# Shaping a minibinder against a bacterial VOC family protein

A tryptophan, the only one in the binding site, lay on a strand of the target, a bacterial VOC family protein. Phenylalanines sat nearby, and the surrounding loops carried tyrosines and acidic residues. Against this surface stood a minibinder of 63 residues. All the structures and binding outcomes described here were computed by a structure prediction model, and none was measured.

Target sequence: MKKVTGIGGIFFKCKDPNAVKEWYNKHLGLEAGPYGASFEWRQLDAPEQKGLTQWNVNTEAAKMYEPSTKDFMINYRVDDLDALVAQLKTEGVTIVDDIEDTDYGKFVHILDLEGIKVQLWEPKDGE

Starting binder: QFPSLDDFLAEVRRVSRHNPRLRRMLEQFMRKVEEDDIDEDNPDFGFFLLKRALQRAKAAARQ

Predicted starting complex, target first:
């Protein structure tokens, strides 16, 4: 089983999200809007399948990074979240919530060995 | 493209009348809004995915 299949998102805190987005748009051409910037790509071994990596920023007050004290979070794409979570439990990995099965896909959050929060995402319907 | 979260949600509601999946996604998003203080300055990944679902639903309706 290939556990992680790609990066689904990169998110970080900043003091002024609009100013940060303007900086990246001006200097790096990200085209970040209210929903961030999107990078579409193709799987090398299945090029008919699209992949998506989202980039966005939040204020320092954002709750979605808790319980991590670090200012960023990475979303990793996963083919089979139920299977991966079962494996991670046997390995003693800290899992901070339950798998949420939504029309957006399945989500769960873990902490790595440095206490960085990681979002695991099983995409749904061509994401 | 939307000046506020309220304007975005109004458009999602309008399109969702004829799109059951989009309606469920809106309901799931609204539960998160209260829990995580989601707004224009603190969007989460679901906010972005809801926007993509809206765009797809609008494109399909034109077909």
């Amino acid at each position: 089983m290939k556990k992680v299949t790609g990066i689904g998102g990169i998110f970080f805190k900043c003091k002024d999200p609009n100013a940060v987005k303007e900086w990246y748009n001006k200097h790096l051409g990200l085209e970040a809007g209210p929903y961030g910037a999107s990078f579409e790509w193709r799987q090398l071994d299945a090029p008919e399948q699209k992949g998506l990596t989202q980039w966005n920023v939040n204020t320092e007050a954002a709750k979605m990074y808790e319980p991590s004290t670090k200012d960023f979070m990475i979303n990793y794409r996963v083919d089979d979240l139920d299977a991966l979570v079962a494996q991670l439990k046997t390995e003693g990995v800290t899992i901070v919530d339950d798998i949420e099965d939504t029309d957006y896909g399945k989500f769960v959050h873990i902490l790595d060995l440095e206490g960085i929060k990681v979002q695991l995402w099983e995409p749904k319907d061509g994401e | 493209q939307f000046p506020s979260l309220d304007d975005f949600l109004a458009e999602v509601r309008r399109v969702s009348r004829h799109n059951p999946r989009l309606r469920r996604m809106l309901e799931q998003f609204m539960r998160k809004v209260e829990e995580d203080d989601i707004d224009e300055d603190n969007p989460d990944f679901g906010f972005f995915l809801l926007k993509r679902a809206l765009q797809r639903a609008k494109a399909a309706a034109r077909q």

The binder met the target with its second helix, its third helix and the loop between them. Each step made one replacement in the best design so far, which we will call the reference, and was judged against it.

## The two helices and the acidic loop

The first step was Arg24→Tyr, in the binder's second helix, and it came out far behind in the prediction. The arginine had rested against the target's Asp103 and formed a salt bridge with it. With tyrosine, the binder could not be placed reliably. A stiff, neutral ring was probably a poor substitute for a flexible positive charge.

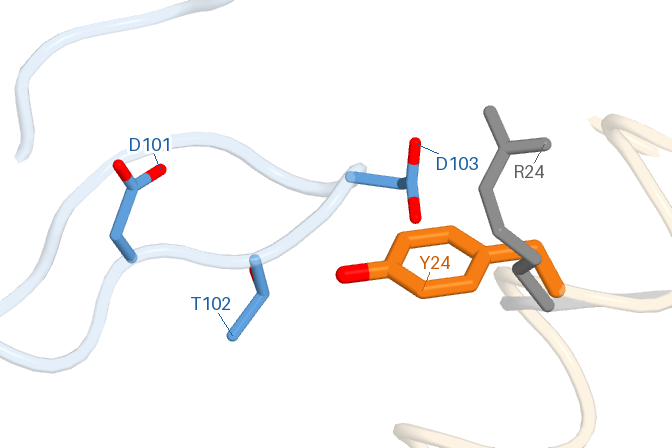
Arg24→Tyr, overlaid on the reference pose, with the old side chain in gray, the new one in orange, and target Asp101, Thr102 and Asp103 in blue. The close-ups each come from a single predicted structure, whose polar contacts are dashed; a bond that most other predictions lack is treated as absent in the text.

Next came Gly46→Arg in the third helix, which came out ahead and became the reference. Glycine had only grazed the target's Tyr104. Arginine lay against target Tyr104 and Phe107 and made a salt bridge with Glu100. It seemed to suit both chemistries here, offering a long stem to the rings and a charged tip to the acid.

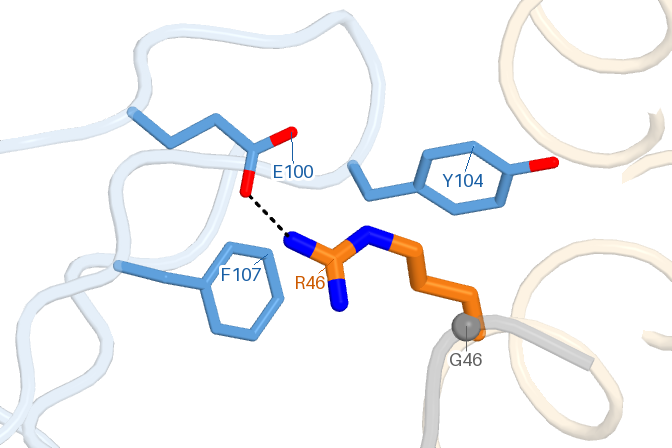
Gly46→Arg with target Glu100, Tyr104 and Phe107.

## The third helix and the aromatic surface

With Phe45→Thr, also in the third helix, the design fell far behind. The phenylalanine had nestled among Phe11, Gln54, Phe107 and Trp121 on the target's strands. The variant had no dependable pose, plausibly because a small, polar side chain could not cover that largely aromatic surface.

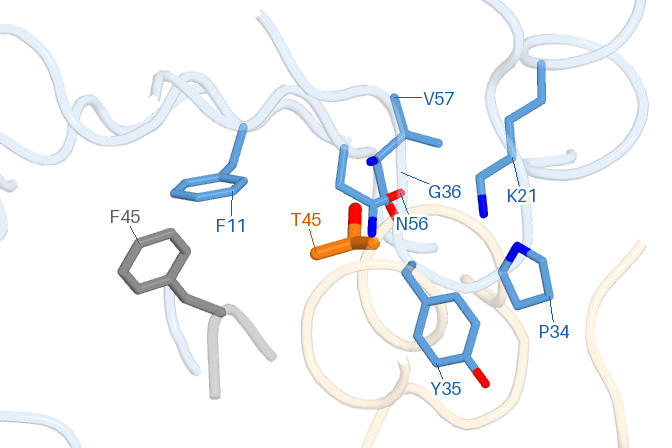
Phe45→Thr, overlaid on the reference pose, with target residues including Phe11, Tyr35 and Asn56.

Further along that helix, Arg52→Met came out far behind in the prediction. Arginine had touched the target's Leu52 and paired with its Glu127. Methionine offered length without charge, and the model found no convincing arrangement for the complex. That suggested the polar end of the arginine mattered.

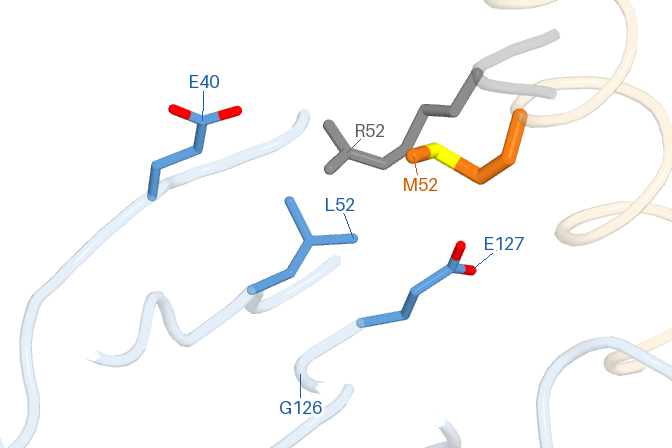
Arg52→Met with target Glu40, Leu52 and Glu127.

The following step, Leu49→Val, left the design far behind the reference. From the third helix, leucine had reached the target's Tyr104, Trp121 and Glu127. With valine, the placement became uncertain. Both residues are hydrophobic, so the likely cost was valine's shorter reach, or its weaker preference for a helix.

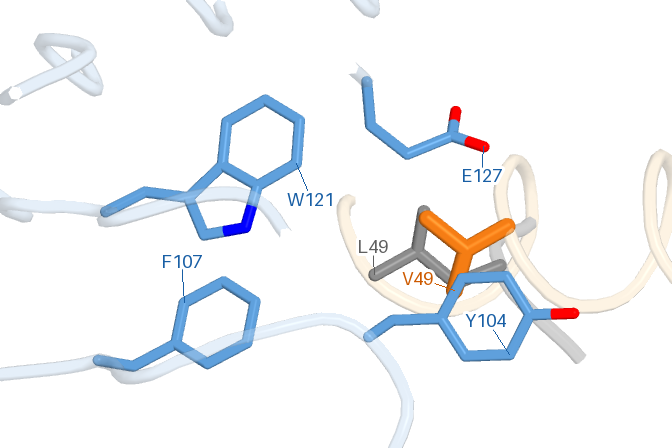
Leu49→Val among target Tyr104, Phe107, Trp121 and Glu127.

Next door, Leu50→Pro also finished far behind. The leucine had leaned on the target's Tyr104, and no trustworthy pose emerged for the variant. Proline lacks the backbone hydrogen that a helix uses for bonding, so this result may have said more about the helix than about the contact.

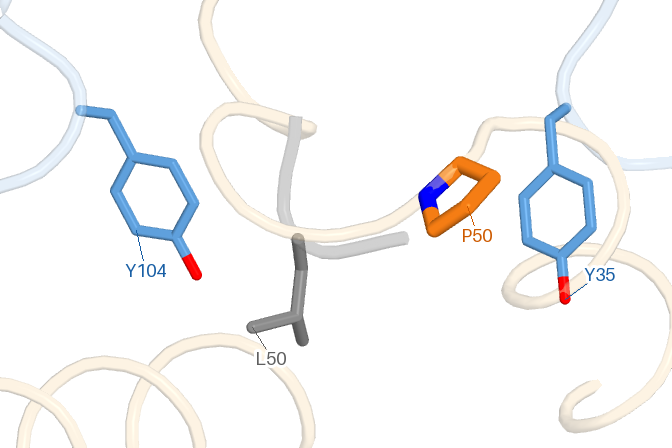
Leu50→Pro, overlaid on the reference pose, with target Tyr35 and Tyr104.

## The charged edges and the surface between them

Arg52→His came out behind in the prediction, though by less than methionine had. Histidine still touched the target's Leu52, but a hydrogen bond replaced the salt bridge to Glu127. Elsewhere, binder Leu49 lost target Glu127, while binder Phe45 gained target Asn75. A polar, mostly neutral side chain apparently did only part of arginine's job.

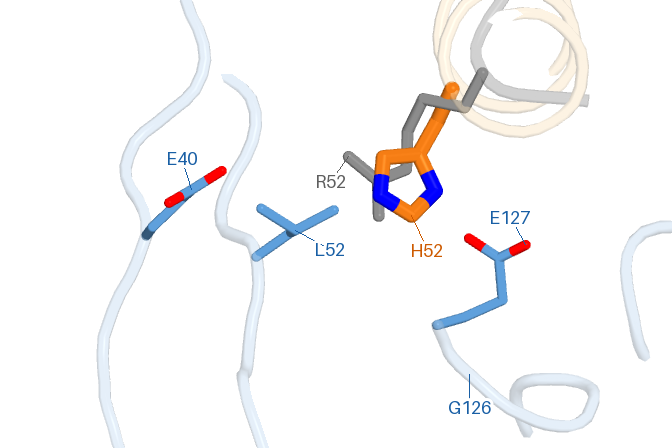
Arg52→His with target Glu40, Leu52 and Glu127.

Back on the second helix, Arg24→Gln put the design behind. Glutamine made a hydrogen bond to the target's Asp103 where arginine had made a salt bridge, and the binder's Arg21 lost its hydrogen bond to the Asp103 backbone. Here too, a neutral partner seemed to serve an acid less well than a charged one.

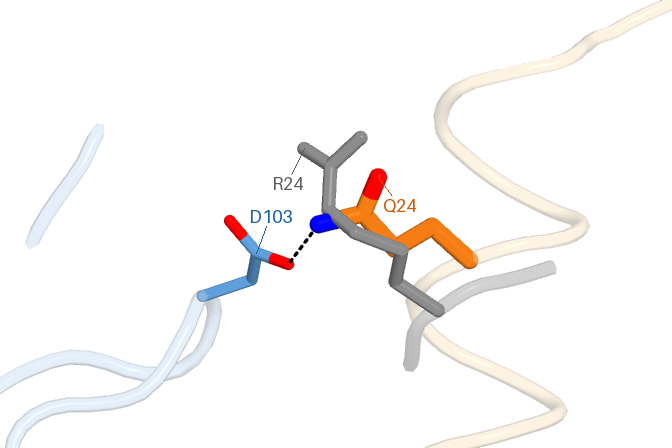
Arg24→Gln beside target Asp103.

For Phe45→His, the prediction placed the variant far behind. Phenylalanine's seat against target Phe11, Gln54, Phe107 and Trp121 gave way to an uncertain pose. Having a ring was evidently not enough, perhaps because histidine's is smaller and much more polar.

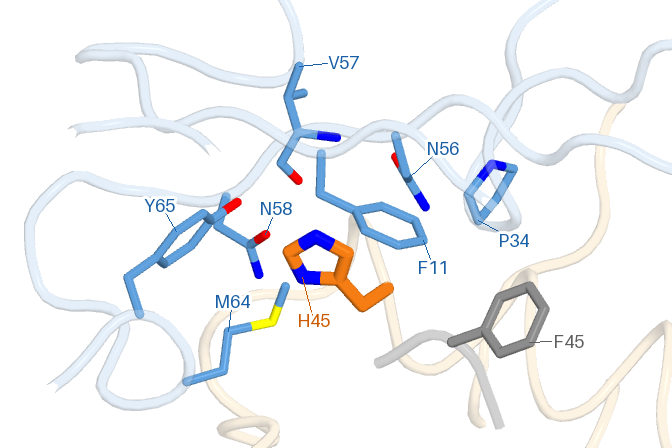
Phe45→His, overlaid on the reference pose, with target residues including Phe11, Asn56 and Met64.

Then Arg24→Met came out behind the reference. The salt bridge was gone, and methionine only brushed the target's Asp103. Tyrosine, glutamine and methionine had now all trailed arginine, which pointed to positive charge as the useful property. The two flexible replacements had cost less than the ring.

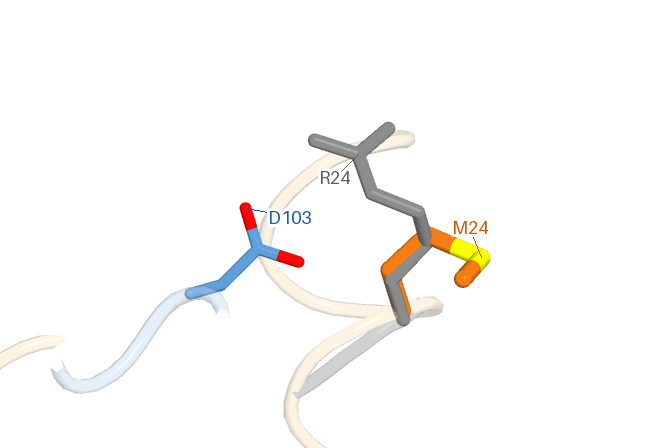
Arg24→Met beside target Asp103.

## Around the target's Tyr35

Lys51→Val, in the third helix, came out behind in the prediction. Both side chains lay against the target's Tyr35, and the variant even gained salt bridges from binder Lys32 to target Glu100 and from binder Arg52 to target Glu40. The contacts did not explain this result.

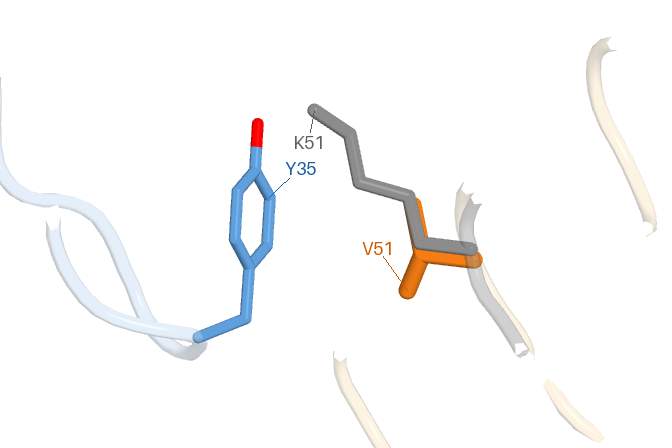
Lys51→Val beside target Tyr35.

One helical turn earlier, Phe48→Gln landed far behind. The phenylalanine had covered the target's Ser38, Leu52 and Gln54, whereas the glutamine variant could not be positioned with any certainty. Putting a polar amide in place of a hydrophobic group was a plausible cause.

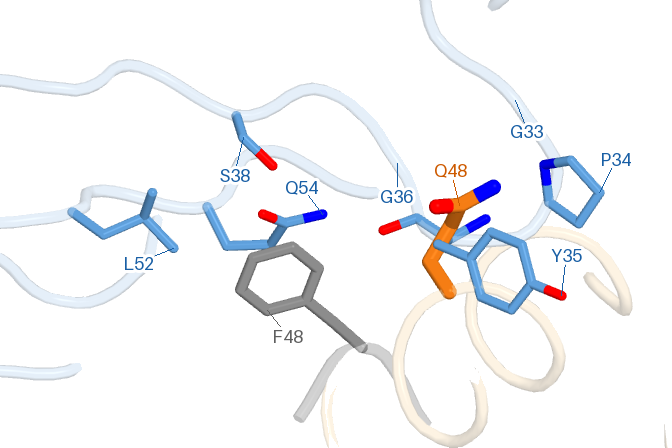
Phe48→Gln, overlaid on the reference pose, with target residues including Tyr35, Ser38, Leu52 and Gln54.

At the same position, Phe48→Val came out ahead, and it joined Arg46 in the reference. Valine kept the target's Gln54, gave up Ser38 and Leu52, and picked up Tyr35. Salt bridges also appeared from binder Arg52 to target Glu40 and from binder Arg56 to target Asp125. Set beside glutamine, this suggested that hydrophobic character mattered more than bulk, and that a compact side chain may have let the helix settle better.

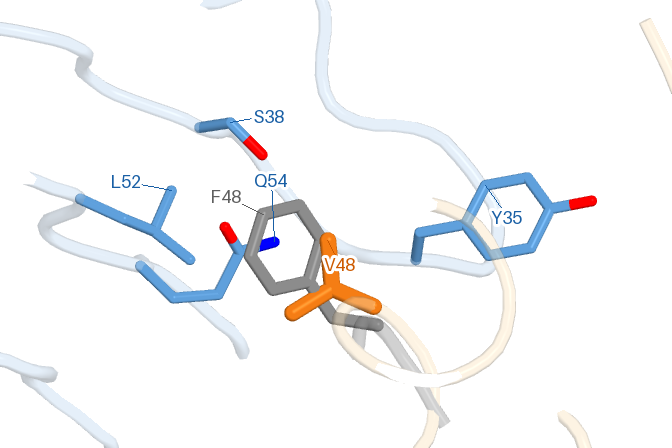
Phe48→Val with target Tyr35, Ser38, Leu52 and Gln54.

## The connecting loop and the rim

In the binder's loop, Asn42→Asp came out far behind in the prediction. Asparagine had hydrogen-bonded to the target's Asn58 and touched Ala62, but aspartate made only glancing contact with Met64. The backbone hydrogen bond from binder Asp41 to target Thr59 disappeared, as did the contacts of binder Pro43 with target Asn56 and binder Phe8 with target Tyr35. Trading a hydrogen-bond donor for a negative charge appeared to unseat the loop.

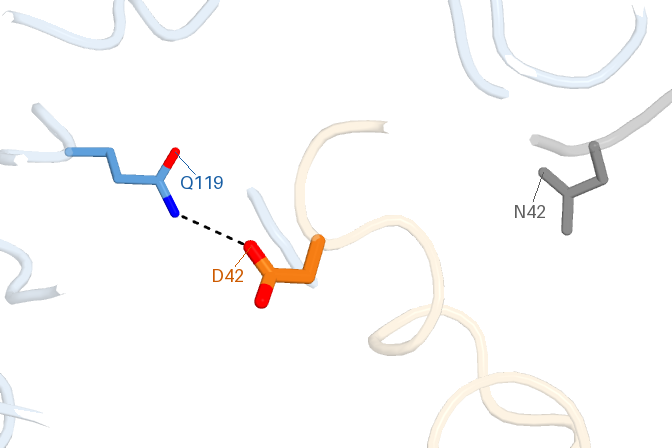
Asn42→Asp with target Gln119, the earlier binder overlaid on the new pose.

Lys51→Tyr finished about level with the reference, so lysine stayed. Tyrosine kept the contact with the target's Tyr35, though binder Phe8 lost its own. Given the earlier valine result, this position may have cared less about charge than about reach or compatibility with a helix.

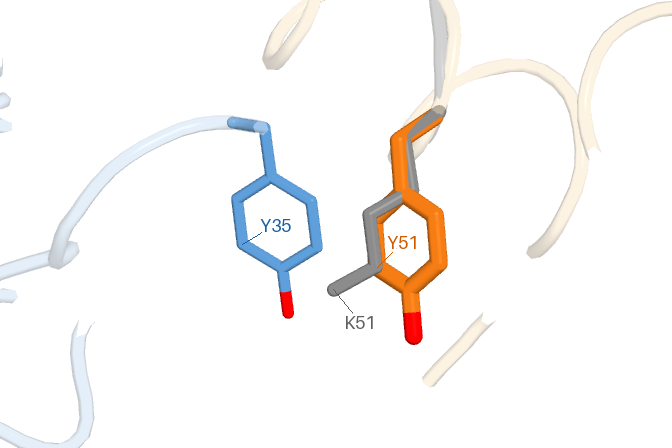
Lys51→Tyr beside target Tyr35.

## Along the second helix

Gln28→Lys sent the design far behind. Glutamine had fitted against the target's Thr102 and Asp103, hydrogen-bonding to both the backbone and the side chain of Asp103. Lysine yielded no credible pose. Even beside an acid, a positive charge seemed unable to replace an amide, which can both donate and accept hydrogen bonds.

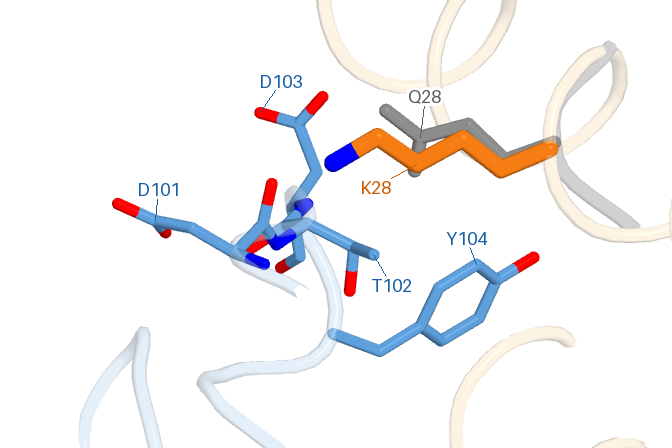
Gln28→Lys, overlaid on the reference pose, with target Asp101, Thr102, Asp103 and Tyr104.

Gln28→Met likewise came out far behind in the prediction. Methionine touched the target's Thr102 and Tyr104, but the hydrogen bonds to Asp103 were lost. Distant contacts shifted too: binder Pro43 moved from target Asn56 to Tyr35, binder Phe45 gained target Leu52, and binder Phe8 and Asp41 lost target Tyr35 and Thr59, respectively. Glutamine's bonds may therefore have helped to orient the whole binder.

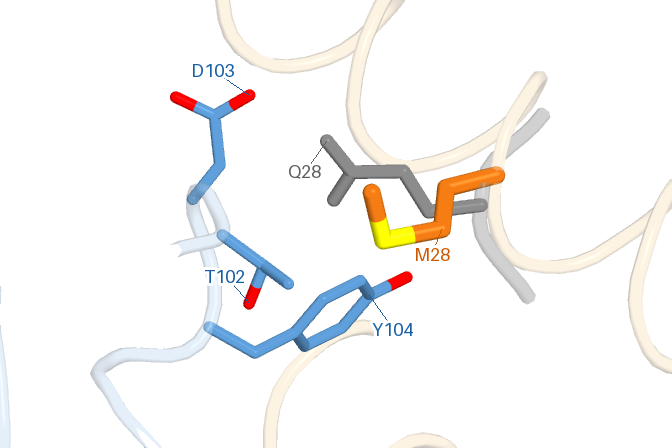
Gln28→Met with target Thr102, Asp103 and Tyr104.

At the end of the second helix, Asp36→Tyr came out ahead and was carried forward with Arg46 and Val48. Aspartate had scarcely reached the target's Lys63, while tyrosine lay against both Lys63 and Met64. Binder Asp37 also gained contact with target Lys63, binder Gln28 reached target Tyr104, and binder Lys32 paired with target Glu100. The broad ring probably extended the interface by covering the hydrocarbon portions of the lysine and methionine.

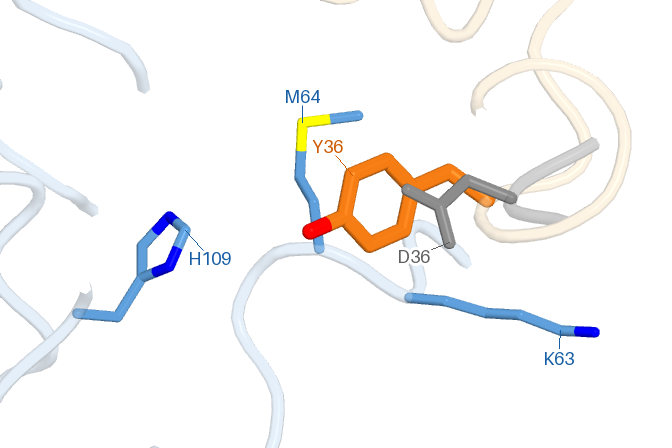
Asp36→Tyr with target Lys63, Met64 and His109.

## Beside the target's Trp121

With Phe45→Leu, the design came out far behind in the prediction. Leucine retained the target's Gln54, Phe107 and Trp121 but lost Phe11. In the binder's loop, Asp37 no longer rested on target Lys63, and Asp41 lost its backbone bond to target Thr59. Together with threonine and histidine, this suggested a need for a ring that was both large and hydrophobic.

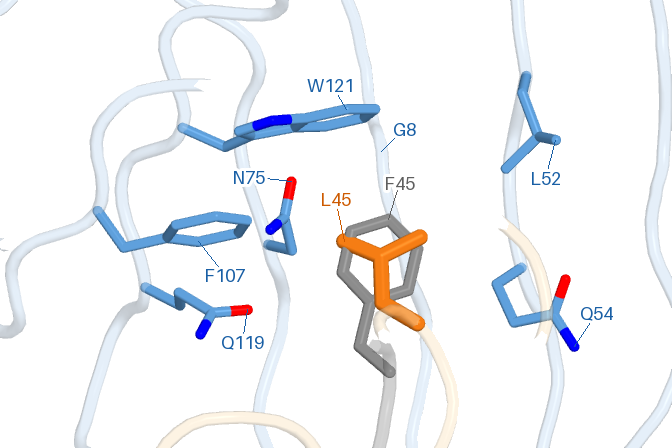
Phe45→Leu with target residues including Gln54, Phe107 and Trp121.

## The interface as a whole

The best design carried Asp36→Tyr, Gly46→Arg and Phe48→Val. It came out far ahead of the starting binder in the prediction, and its interface was modelled with confidence.

Final binder: QFPSLDDFLAEVRRVSRHNPRLRRMLEQFMRKVEEYDIDEDNPDFRFVLLKRALQRAKAAARQ

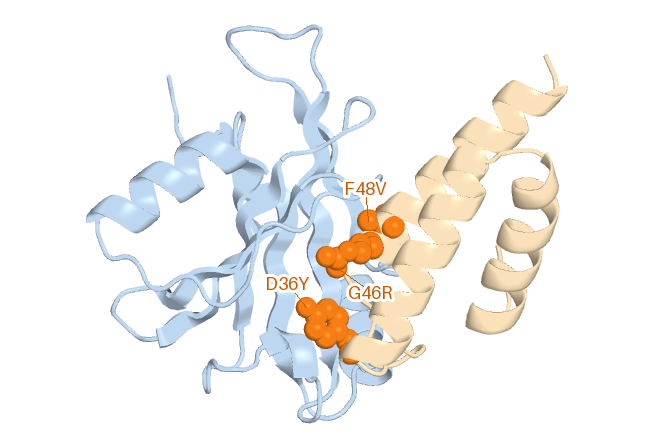
The final complex, with the target in pale blue, the binder in pale orange and the side chains that differ from the start as orange spheres.

So what did this target want from a binder? On the third helix, the predictions favored hydrophobic side chains sized to their places: phenylalanine at 45 against target Phe11, Phe107 and Trp121, leucines at 49 and 50 against target Tyr104, and a compact valine at 48. Position 51 accepted lysine or tyrosine, and a tyrosine at 36 extended the second helix's contacts to target Lys63 and Met64.

Around that center, the predictions favored arginines at binder positions 24, 46 and 52, facing target Asp103, Glu100 and Glu127, and hydrogen-bonding amides at Gln28 and Asn42. They argued against removing the charge at 24 or 52, shrinking 45 or 49, making 48 polar, putting proline at 50 or valine at 51, and exchanging either amide for a charge.